# Changes to an antibody Fv directed at a DUF4351 protein

The target is a DUF4351 domain-containing protein from Thiohalocapsa marina.

Target sequence: MTGFVARFTEQGRQQGETHLVLRQLNRRLGSVPDAYRQRIESLLVEQIETLGEDLLDFTGPADLEAWLARH

Starting Fv, numbered sequentially along each chain (H: heavy, L: light; target residues are unprefixed): VH: QVQLQESGPGLVKPSETLSLTCTVSGGSVSGYRWSWIRQPPGKGLEWIGYIRSSRSTYYNPSLKSRVTISVDTAKNQFSLNLNSVTAADTAVYYCARTNYFNDPDDLIIAVIAVWGQGTPVTVSS VL: DIVMTQSPLSLPVTPGEPASMSCRSSQSLVEGNGNQRLDWYLQKPGQSPQLLIYLASNRFSGVSDRFSGSGSGTNFTLKISRVEAEDVGVYYCMQTLKKPRTFGPGTKVDIK

Modelled complex:
Amino acid sequence: MTGFVARFTEQGRQQGETHLVLRQLNRRLGSVPDAYRQRIESLLVEQIETLGEDLLDFTGPADLEAWLARH
Amino acid sequence: QVQLQESGPGLVKPSETLSLTCTVSGGSVSGYRWSWIRQPPGKGLEWIGYIRSSRSTYYNPSLKSRVTISVDTAKNQFSLNLNSVTAADTAVYYCARTNYFNDPDDLIIAVIAVWGQGTPVTVSS
Amino acid sequence: DIVMTQSPLSLPVTPGEPASMSCRSSQSLVEGNGNQRLDWYLQKPGQSPQLLIYLASNRFSGVSDRFSGSGSGTNFTLKISRVEAEDVGVYYCMQTLKKPRTFGPGTKVDIK
Repeated sequence: MTGFVARFTEQGRQQGETHLVLRQLNRRLGSVPDAYRQRIESLLVEQIETLGEDLLDFTGPADLEAWLARH
Repeated sequence: QVQLQESGPGLVKPSETLSLTCTVSGGSVSGYRWSWIRQPPGKGLEWIGYIRSSRSTYYNPSLKSRVTISVDTAKNQFSLNLNSVTAADTAVYYCARTNYFNDPDDLIIAVIAVWGQGTPVTVSS
Repeated sequence: DIVMTQSPLSLPVTPGEPASMSCRSSQSLVEGNGNQRLDWYLQKPGQSPQLLIYLASNRFSGVSDRFSGSGSGTNFTLKISRVEAEDVGVYYCMQTLKKPRTFGPGTKVDIK
């Protein structure tokens, strides 16, 4: 497997990365509250990519809450 | 295939800075998480920290913020600086790459899968 | 920090026979999706570590099916169904649930 970011095309990168991040969060945490989903959908591309890497270390919803509080 | 090779001085004086470089060949340093792990003589493995493709870092608190991990994309390398070393920092130092893949249910899994050969470092007067 | 322990610390083995070793964590390694955040590595003499098992029970690519991992929560086991001479080395477990990542002290497997 290549690196995490190389999984997307240039044209769909932000939308595809946001969708992937939300899917990974749902798989790891169960569900993502609508308020958090909206905040995630408003992140800059750089922030979405940071979350995409950081979520691999999440073990529960508190980790997402803490992450969003810092970003 | 990607290969990792640690390099740097094998002997460092107490209170000085240990600087190591991991050279990546057969692949790119970009887009991966890179770790440093060490093994004191006759002892087990100790995780030092990592740098993400986003350039964010996390360091083992036991090293008291003496650690800096950085990436040089132009040289296809990443590096470890450990300040103010003592004899307790004597170890073999490994660099390592995290690989990513999907499980059958499309969950992304991250594992430390590729290791350098290790470079011994002695801290002594 | 999550403290990892392993037993036995030394495991003499006979080629052709099974072997088993344990890893224990100071707190549960179960994450929110049910995965067990425990990986196993082998360090052969004079070599760097190599990944054997990830998420407690999944063999990494290219790892012999003689290796199997099991366990849950705080107790984990690595088994070798038929020991071969190339299995000699130190086996480490590592938890990936919390930072810092922590390793067990290792189980040294030797031919007796």

All structures and effects on binding are predictions, not measurements.

## L:Gly32Ser

L:Gly32Ser, in CDR-L1, is expected to help and becomes the parent sequence. Serine keeps glycine's main-chain hydrogen bond with Thr59, while its hydroxyl reaches the backbones of Arg28 and Thr59, probably securing the loop.

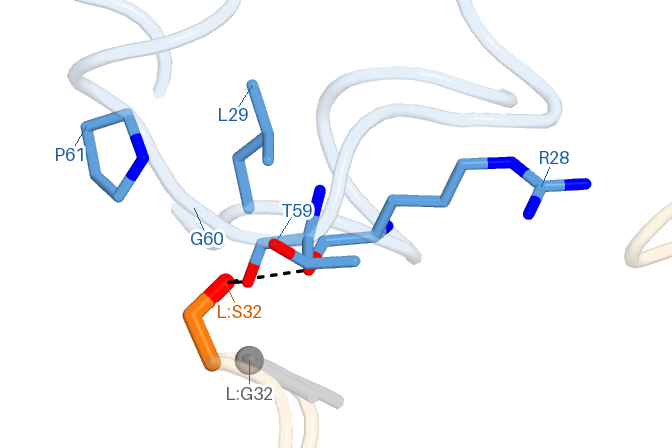
L:Gly32Ser near Arg28 and Thr59, with the old side chain gray, the new orange and target residues blue. In every panel, a dashed line is a polar contact in that particular model; only those that persist from model to model count as bonds in the text.

## H:Tyr32Asn/L:Ser32Pro

With H:Tyr32Asn/L:Ser32Pro, predicted affinity decreases, and the parent stays. Proline rests against Thr59 but, lacking a hydroxyl and an amide hydrogen, loses serine's hydrogen bonds. In CDR-H1, asparagine only grazes Thr2 and Gly3, where tyrosine packed and bonded to Thr2. Either loss could matter.

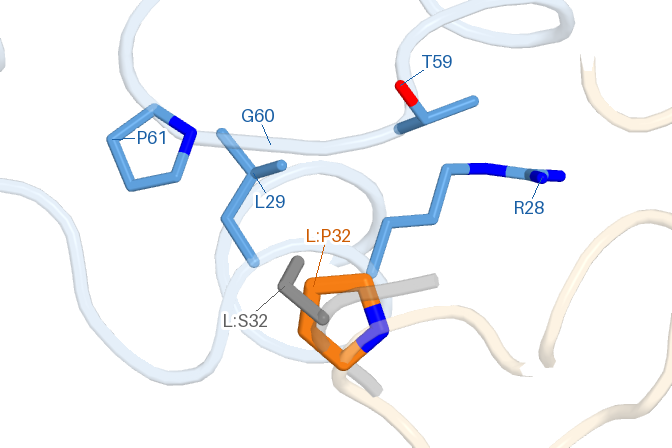
L:Ser32Pro near Arg28 and Thr59.

## H:Tyr32Arg/H:Tyr100Arg

H:Tyr32Arg/H:Tyr100Arg is a better predicted binder and is carried forward. H:Arg32 has no stable contact, and H:Arg100 in CDR-H3 keeps tyrosine's packing on Leu56 but leaves Gly3 and Phe4. Meanwhile, H:Arg33 gains a salt bridge with Glu53 and H:Ala110 meets Leu56. These gains may outweigh releasing the target's N-terminus, though neither change is tested alone.

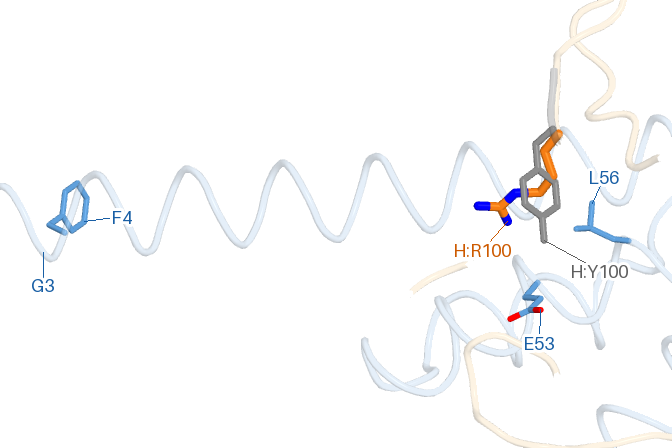
H:Tyr100Arg with Gly3, Phe4, Glu53 and Leu56.

## H:Ile108Val/L:Asn33Thr

H:Ile108Val/L:Asn33Thr is expected to hurt greatly and is dropped. In CDR-H3, valine retains isoleucine's backbone bonds to Gln24 and Arg28 and its packing on Gln24 and Leu56, but H:Arg100 and H:Ala110 leave Leu56. In CDR-L1, threonine lies against Arg27 and Arg28 without asparagine's main-chain bond to Arg28. Both sites may contribute.

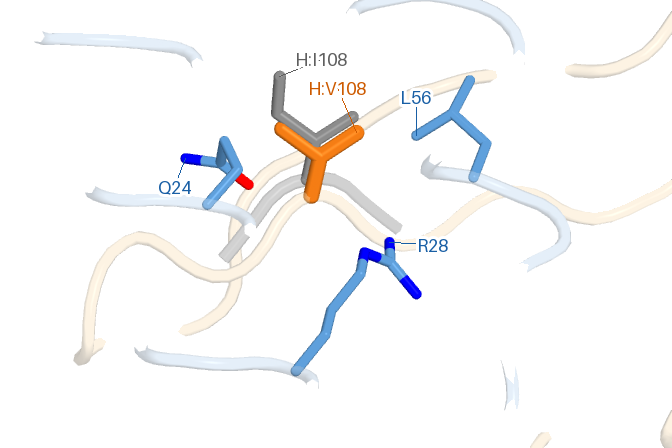
H:Ile108Val with Gln24, Arg28 and Leu56.

## H:Arg52Ser

Predicted affinity increases with H:Arg52Ser, the new parent sequence. This CDR-H2 position gives up salt bridges to Asp54 and Asp57 but still touches Glu53. H:Tyr58 now hydrogen-bonds to Asp54 and H:Ser54 meets Thr50, suggesting that the smaller side chain lets the loop settle against the helix.

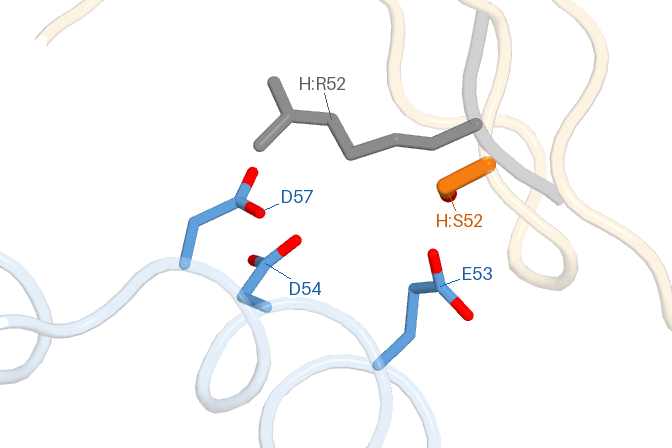
H:Arg52Ser with Glu53, Asp54 and Asp57.

## H:Arg33Ser/L:Asn33Asp

The candidate H:Arg33Ser/L:Asn33Asp is a much poorer predicted binder and is not kept. In CDR-H1, serine offers a hydrogen bond to Glu53 in place of arginine's salt bridges to Glu53 and Asp57. Aspartate adds a salt bridge where asparagine packed on Arg28, but the pose moves. Lost charge pairing with the acidic patch is a plausible, unisolated cause.

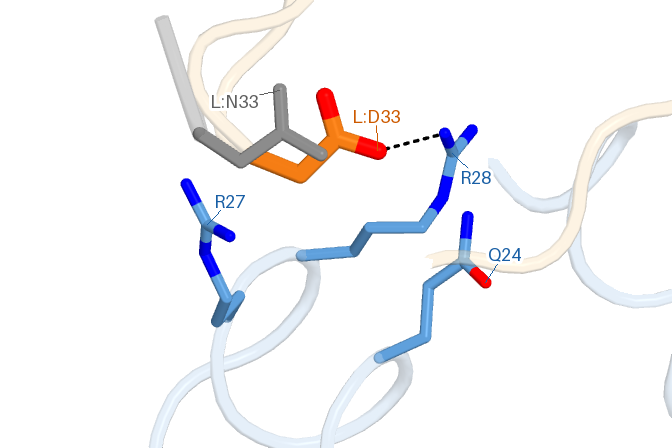
L:Asn33Asp with Gln24, Arg27 and Arg28, the old binder overlaid on the new pose.

## H:Ile108Thr/L:Val30Leu

H:Ile108Thr/L:Val30Leu sharply decreases predicted affinity, so the parent stands. No reliable binding arrangement emerges. L:Val30 in CDR-L1 had no lasting contact, whereas H:Ile108 sat against Gln24 and Leu56. Smaller, polar threonine may suit that site poorly, although leucine could also disturb its own loop.

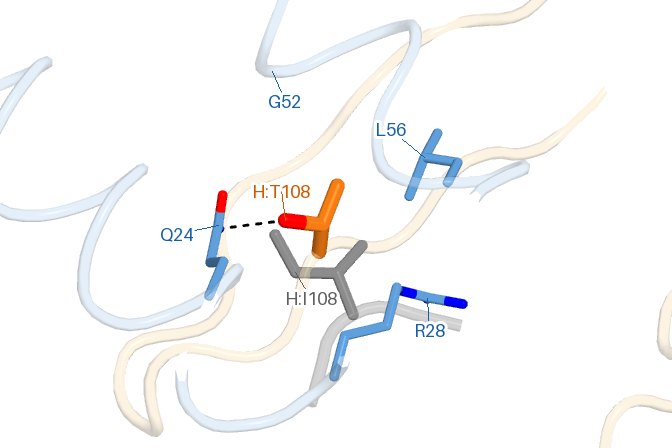
H:Ile108Thr with Gln24, Arg28, Gly52 and Leu56.

## L:Ser32Arg

L:Ser32Arg leaves predicted affinity essentially unchanged and is not adopted. Arginine preserves the main-chain bond with Thr59 and exchanges the hydroxyl's hydrogen bonds for packing on Leu29 and Pro61, apparently an even trade.

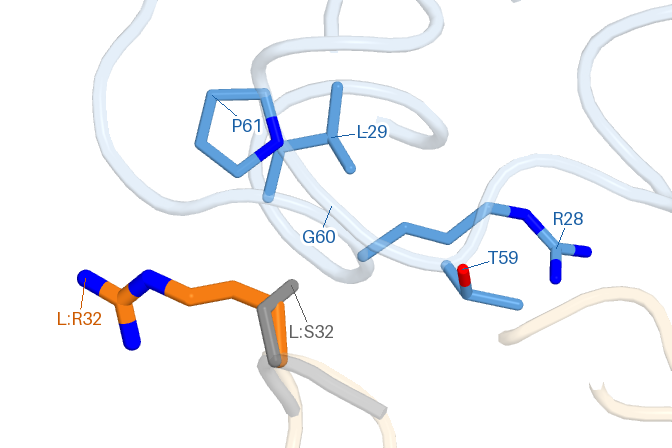
L:Ser32Arg near Leu29, Thr59 and Pro61.

## H:Leu107Asn

H:Leu107Asn, in CDR-H3, is expected to hurt, and leucine is retained. Asparagine hydrogen-bonds to Arg27 instead of packing along Arg27 and Arg28. The binder repositions, separating H:Arg33 and H:Tyr50 from Asp57. Nonpolar contact with the arginine stems seems to hold the pose better.

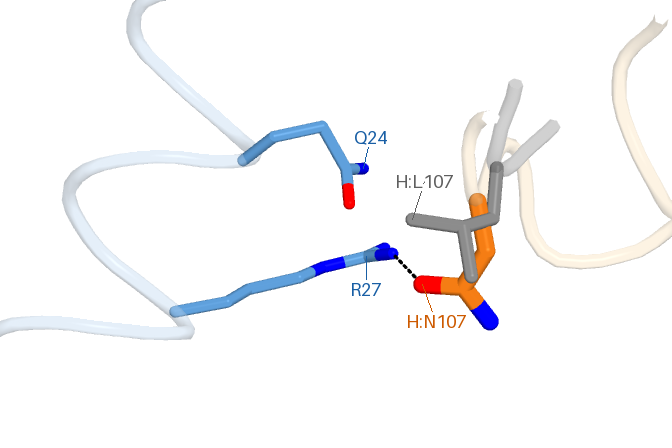
H:Leu107Asn with Gln24 and Arg27, the old binder overlaid on the new pose.

## H:Tyr50Lys/L:Glu31Asp

Predicted affinity decreases steeply for H:Tyr50Lys/L:Glu31Asp, which is discarded. In the parent, H:Tyr50 in CDR-H2 hydrogen-bonds to Asp57 and L:Glu31 in CDR-L1 lies against Thr59. The candidate's placement is too uncertain to show what replaces these contacts.

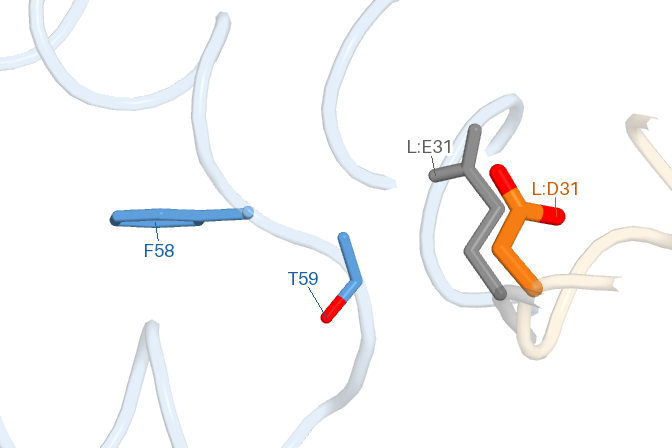
L:Glu31Asp near Phe58 and Thr59.

## H:Tyr58Asn

H:Tyr58Asn is expected to make little difference, and the parent is unchanged. The shorter CDR-H2 side chain loses tyrosine's hydrogen bond to Asp54 without replacing it, so that bond appears dispensable.

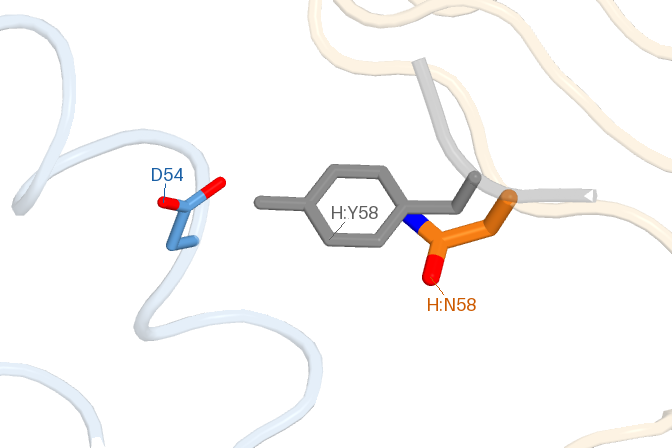
H:Tyr58Asn near Asp54.

## H:Ile108Gly/L:Leu97Arg

H:Ile108Gly/L:Leu97Arg makes a far poorer predicted binder and is set aside. Glycine removes the side chain that met Gln24 and Leu56, while arginine puts a charge where leucine in CDR-L3 packed on Thr59. Either could explain the lack of a dependable modelled complex.

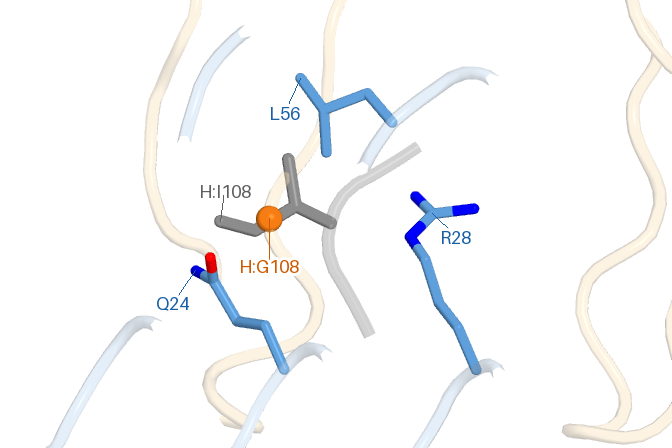
H:Ile108Gly with Gln24, Arg28 and Leu56.

## L:Glu31Asp

L:Glu31Asp alone is expected to hurt severely and is not carried forward. Aspartate keeps the charge but loses glutamate's packing on Thr59 and only brushes Arg28. The pose changes, and CDR-H2 loses contacts with Glu53 and Asp54. Side-chain length seems important here, and this change could suffice to explain the H:Tyr50Lys/L:Glu31Asp result.

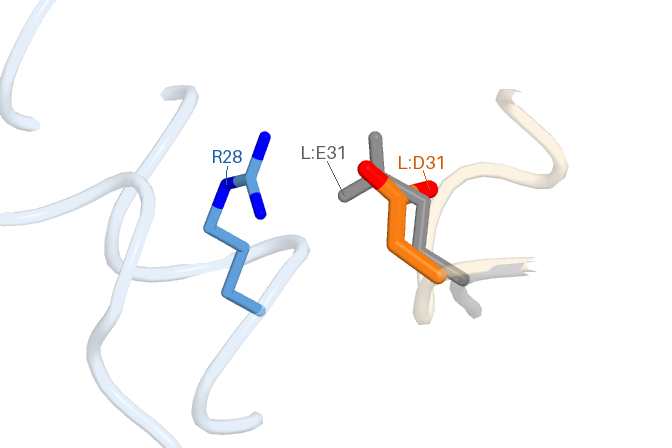
L:Glu31Asp near Arg28, the old binder overlaid on the new pose.

## H:Ser56Pro

With H:Ser56Pro, predicted affinity decreases markedly, and the parent remains. Serine hardly touches Thr50, so its contacts do not explain why the candidate lacks a reliable pose. Proline's constrained backbone may distort CDR-H2.

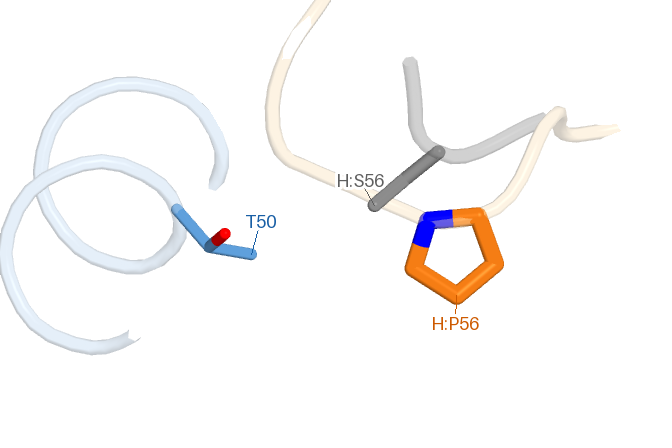
H:Ser56Pro near Thr50, the candidate overlaid on the parent's pose.

## H:Ser54Thr/L:Ser32Trp

H:Ser54Thr/L:Ser32Trp is a better predicted binder and replaces the parent. Threonine, with its extra methyl group, extends CDR-H2 packing from Thr50 to Glu49. Tryptophan gives up serine's hydroxyl bonds but keeps the main-chain bond with Thr59, hydrogen-bonds to the Leu29 backbone and covers Leu29, Gly60 and Pro61. Either enlarged contact could supply the gain.

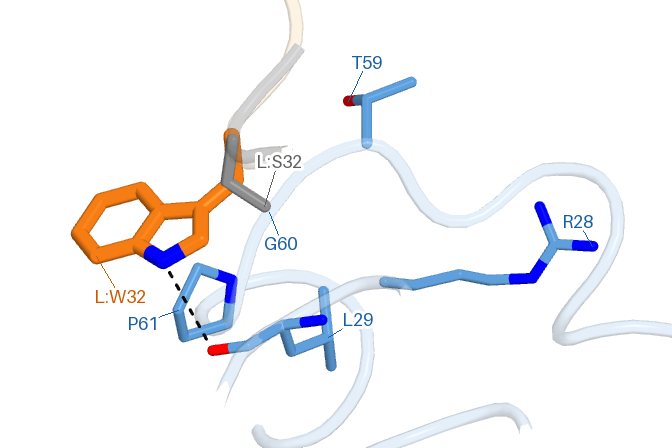
L:Ser32Trp with Leu29, Thr59, Gly60 and Pro61.

## Final design and target preferences

The best design is: VH: QVQLQESGPGLVKPSETLSLTCTVSGGSVSGRRWSWIRQPPGKGLEWIGYISSTRSTYYNPSLKSRVTISVDTAKNQFSLNLNSVTAADTAVYYCARTNRFNDPDDLIIAVIAVWGQGTPVTVSS VL: DIVMTQSPLSLPVTPGEPASMSCRSSQSLVEWNGNQRLDWYLQKPGQSPQLLIYLASNRFSGVSDRFSGSGSGTNFTLKISRVEAEDVGVYYCMQTLKKPRTFGPGTKVDIK

It carries H:Tyr32Arg/H:Arg52Ser/H:Ser54Thr/H:Tyr100Arg/L:Gly32Trp relative to the start and is a much better predicted binder, with a confidently modelled interface.

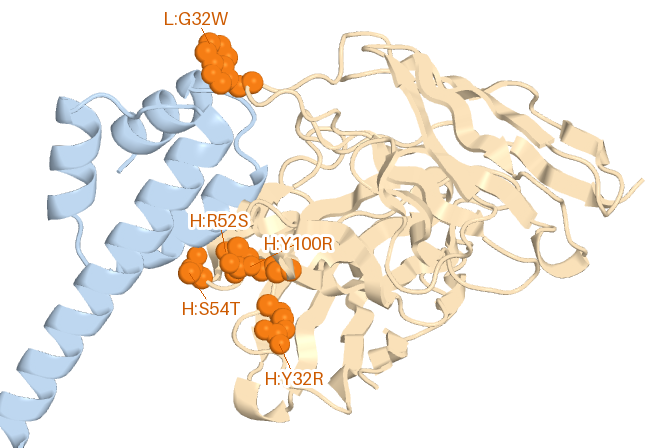
The final complex, with the target pale blue, the binder pale orange and side chains that differ from the start as orange spheres.

At the acidic patch, the predictions favor keeping H:Arg33 paired with Glu53 and Asp57, with H:Tyr50, L:Lys99 and L:Arg101 also engaging Asp57. Not every salt bridge is worth keeping, since serine outperforms arginine at H:52.

Around Gln24, Arg28 and Leu56, they favor the nonpolar side chains of H:Leu107 and H:Ile108. Every candidate that shrinks H:Ile108 fares much worse, though each also carries another change.

At the loop around Thr59, they favor the full length of L:Glu31 and a residue at L:32 that keeps the main-chain bond while adding contacts, as serine and tryptophan do. They argue against aspartate at L:31, asparagine at H:107, and proline at H:56 and possibly L:32. Contacts with the target's N-terminus appear expendable.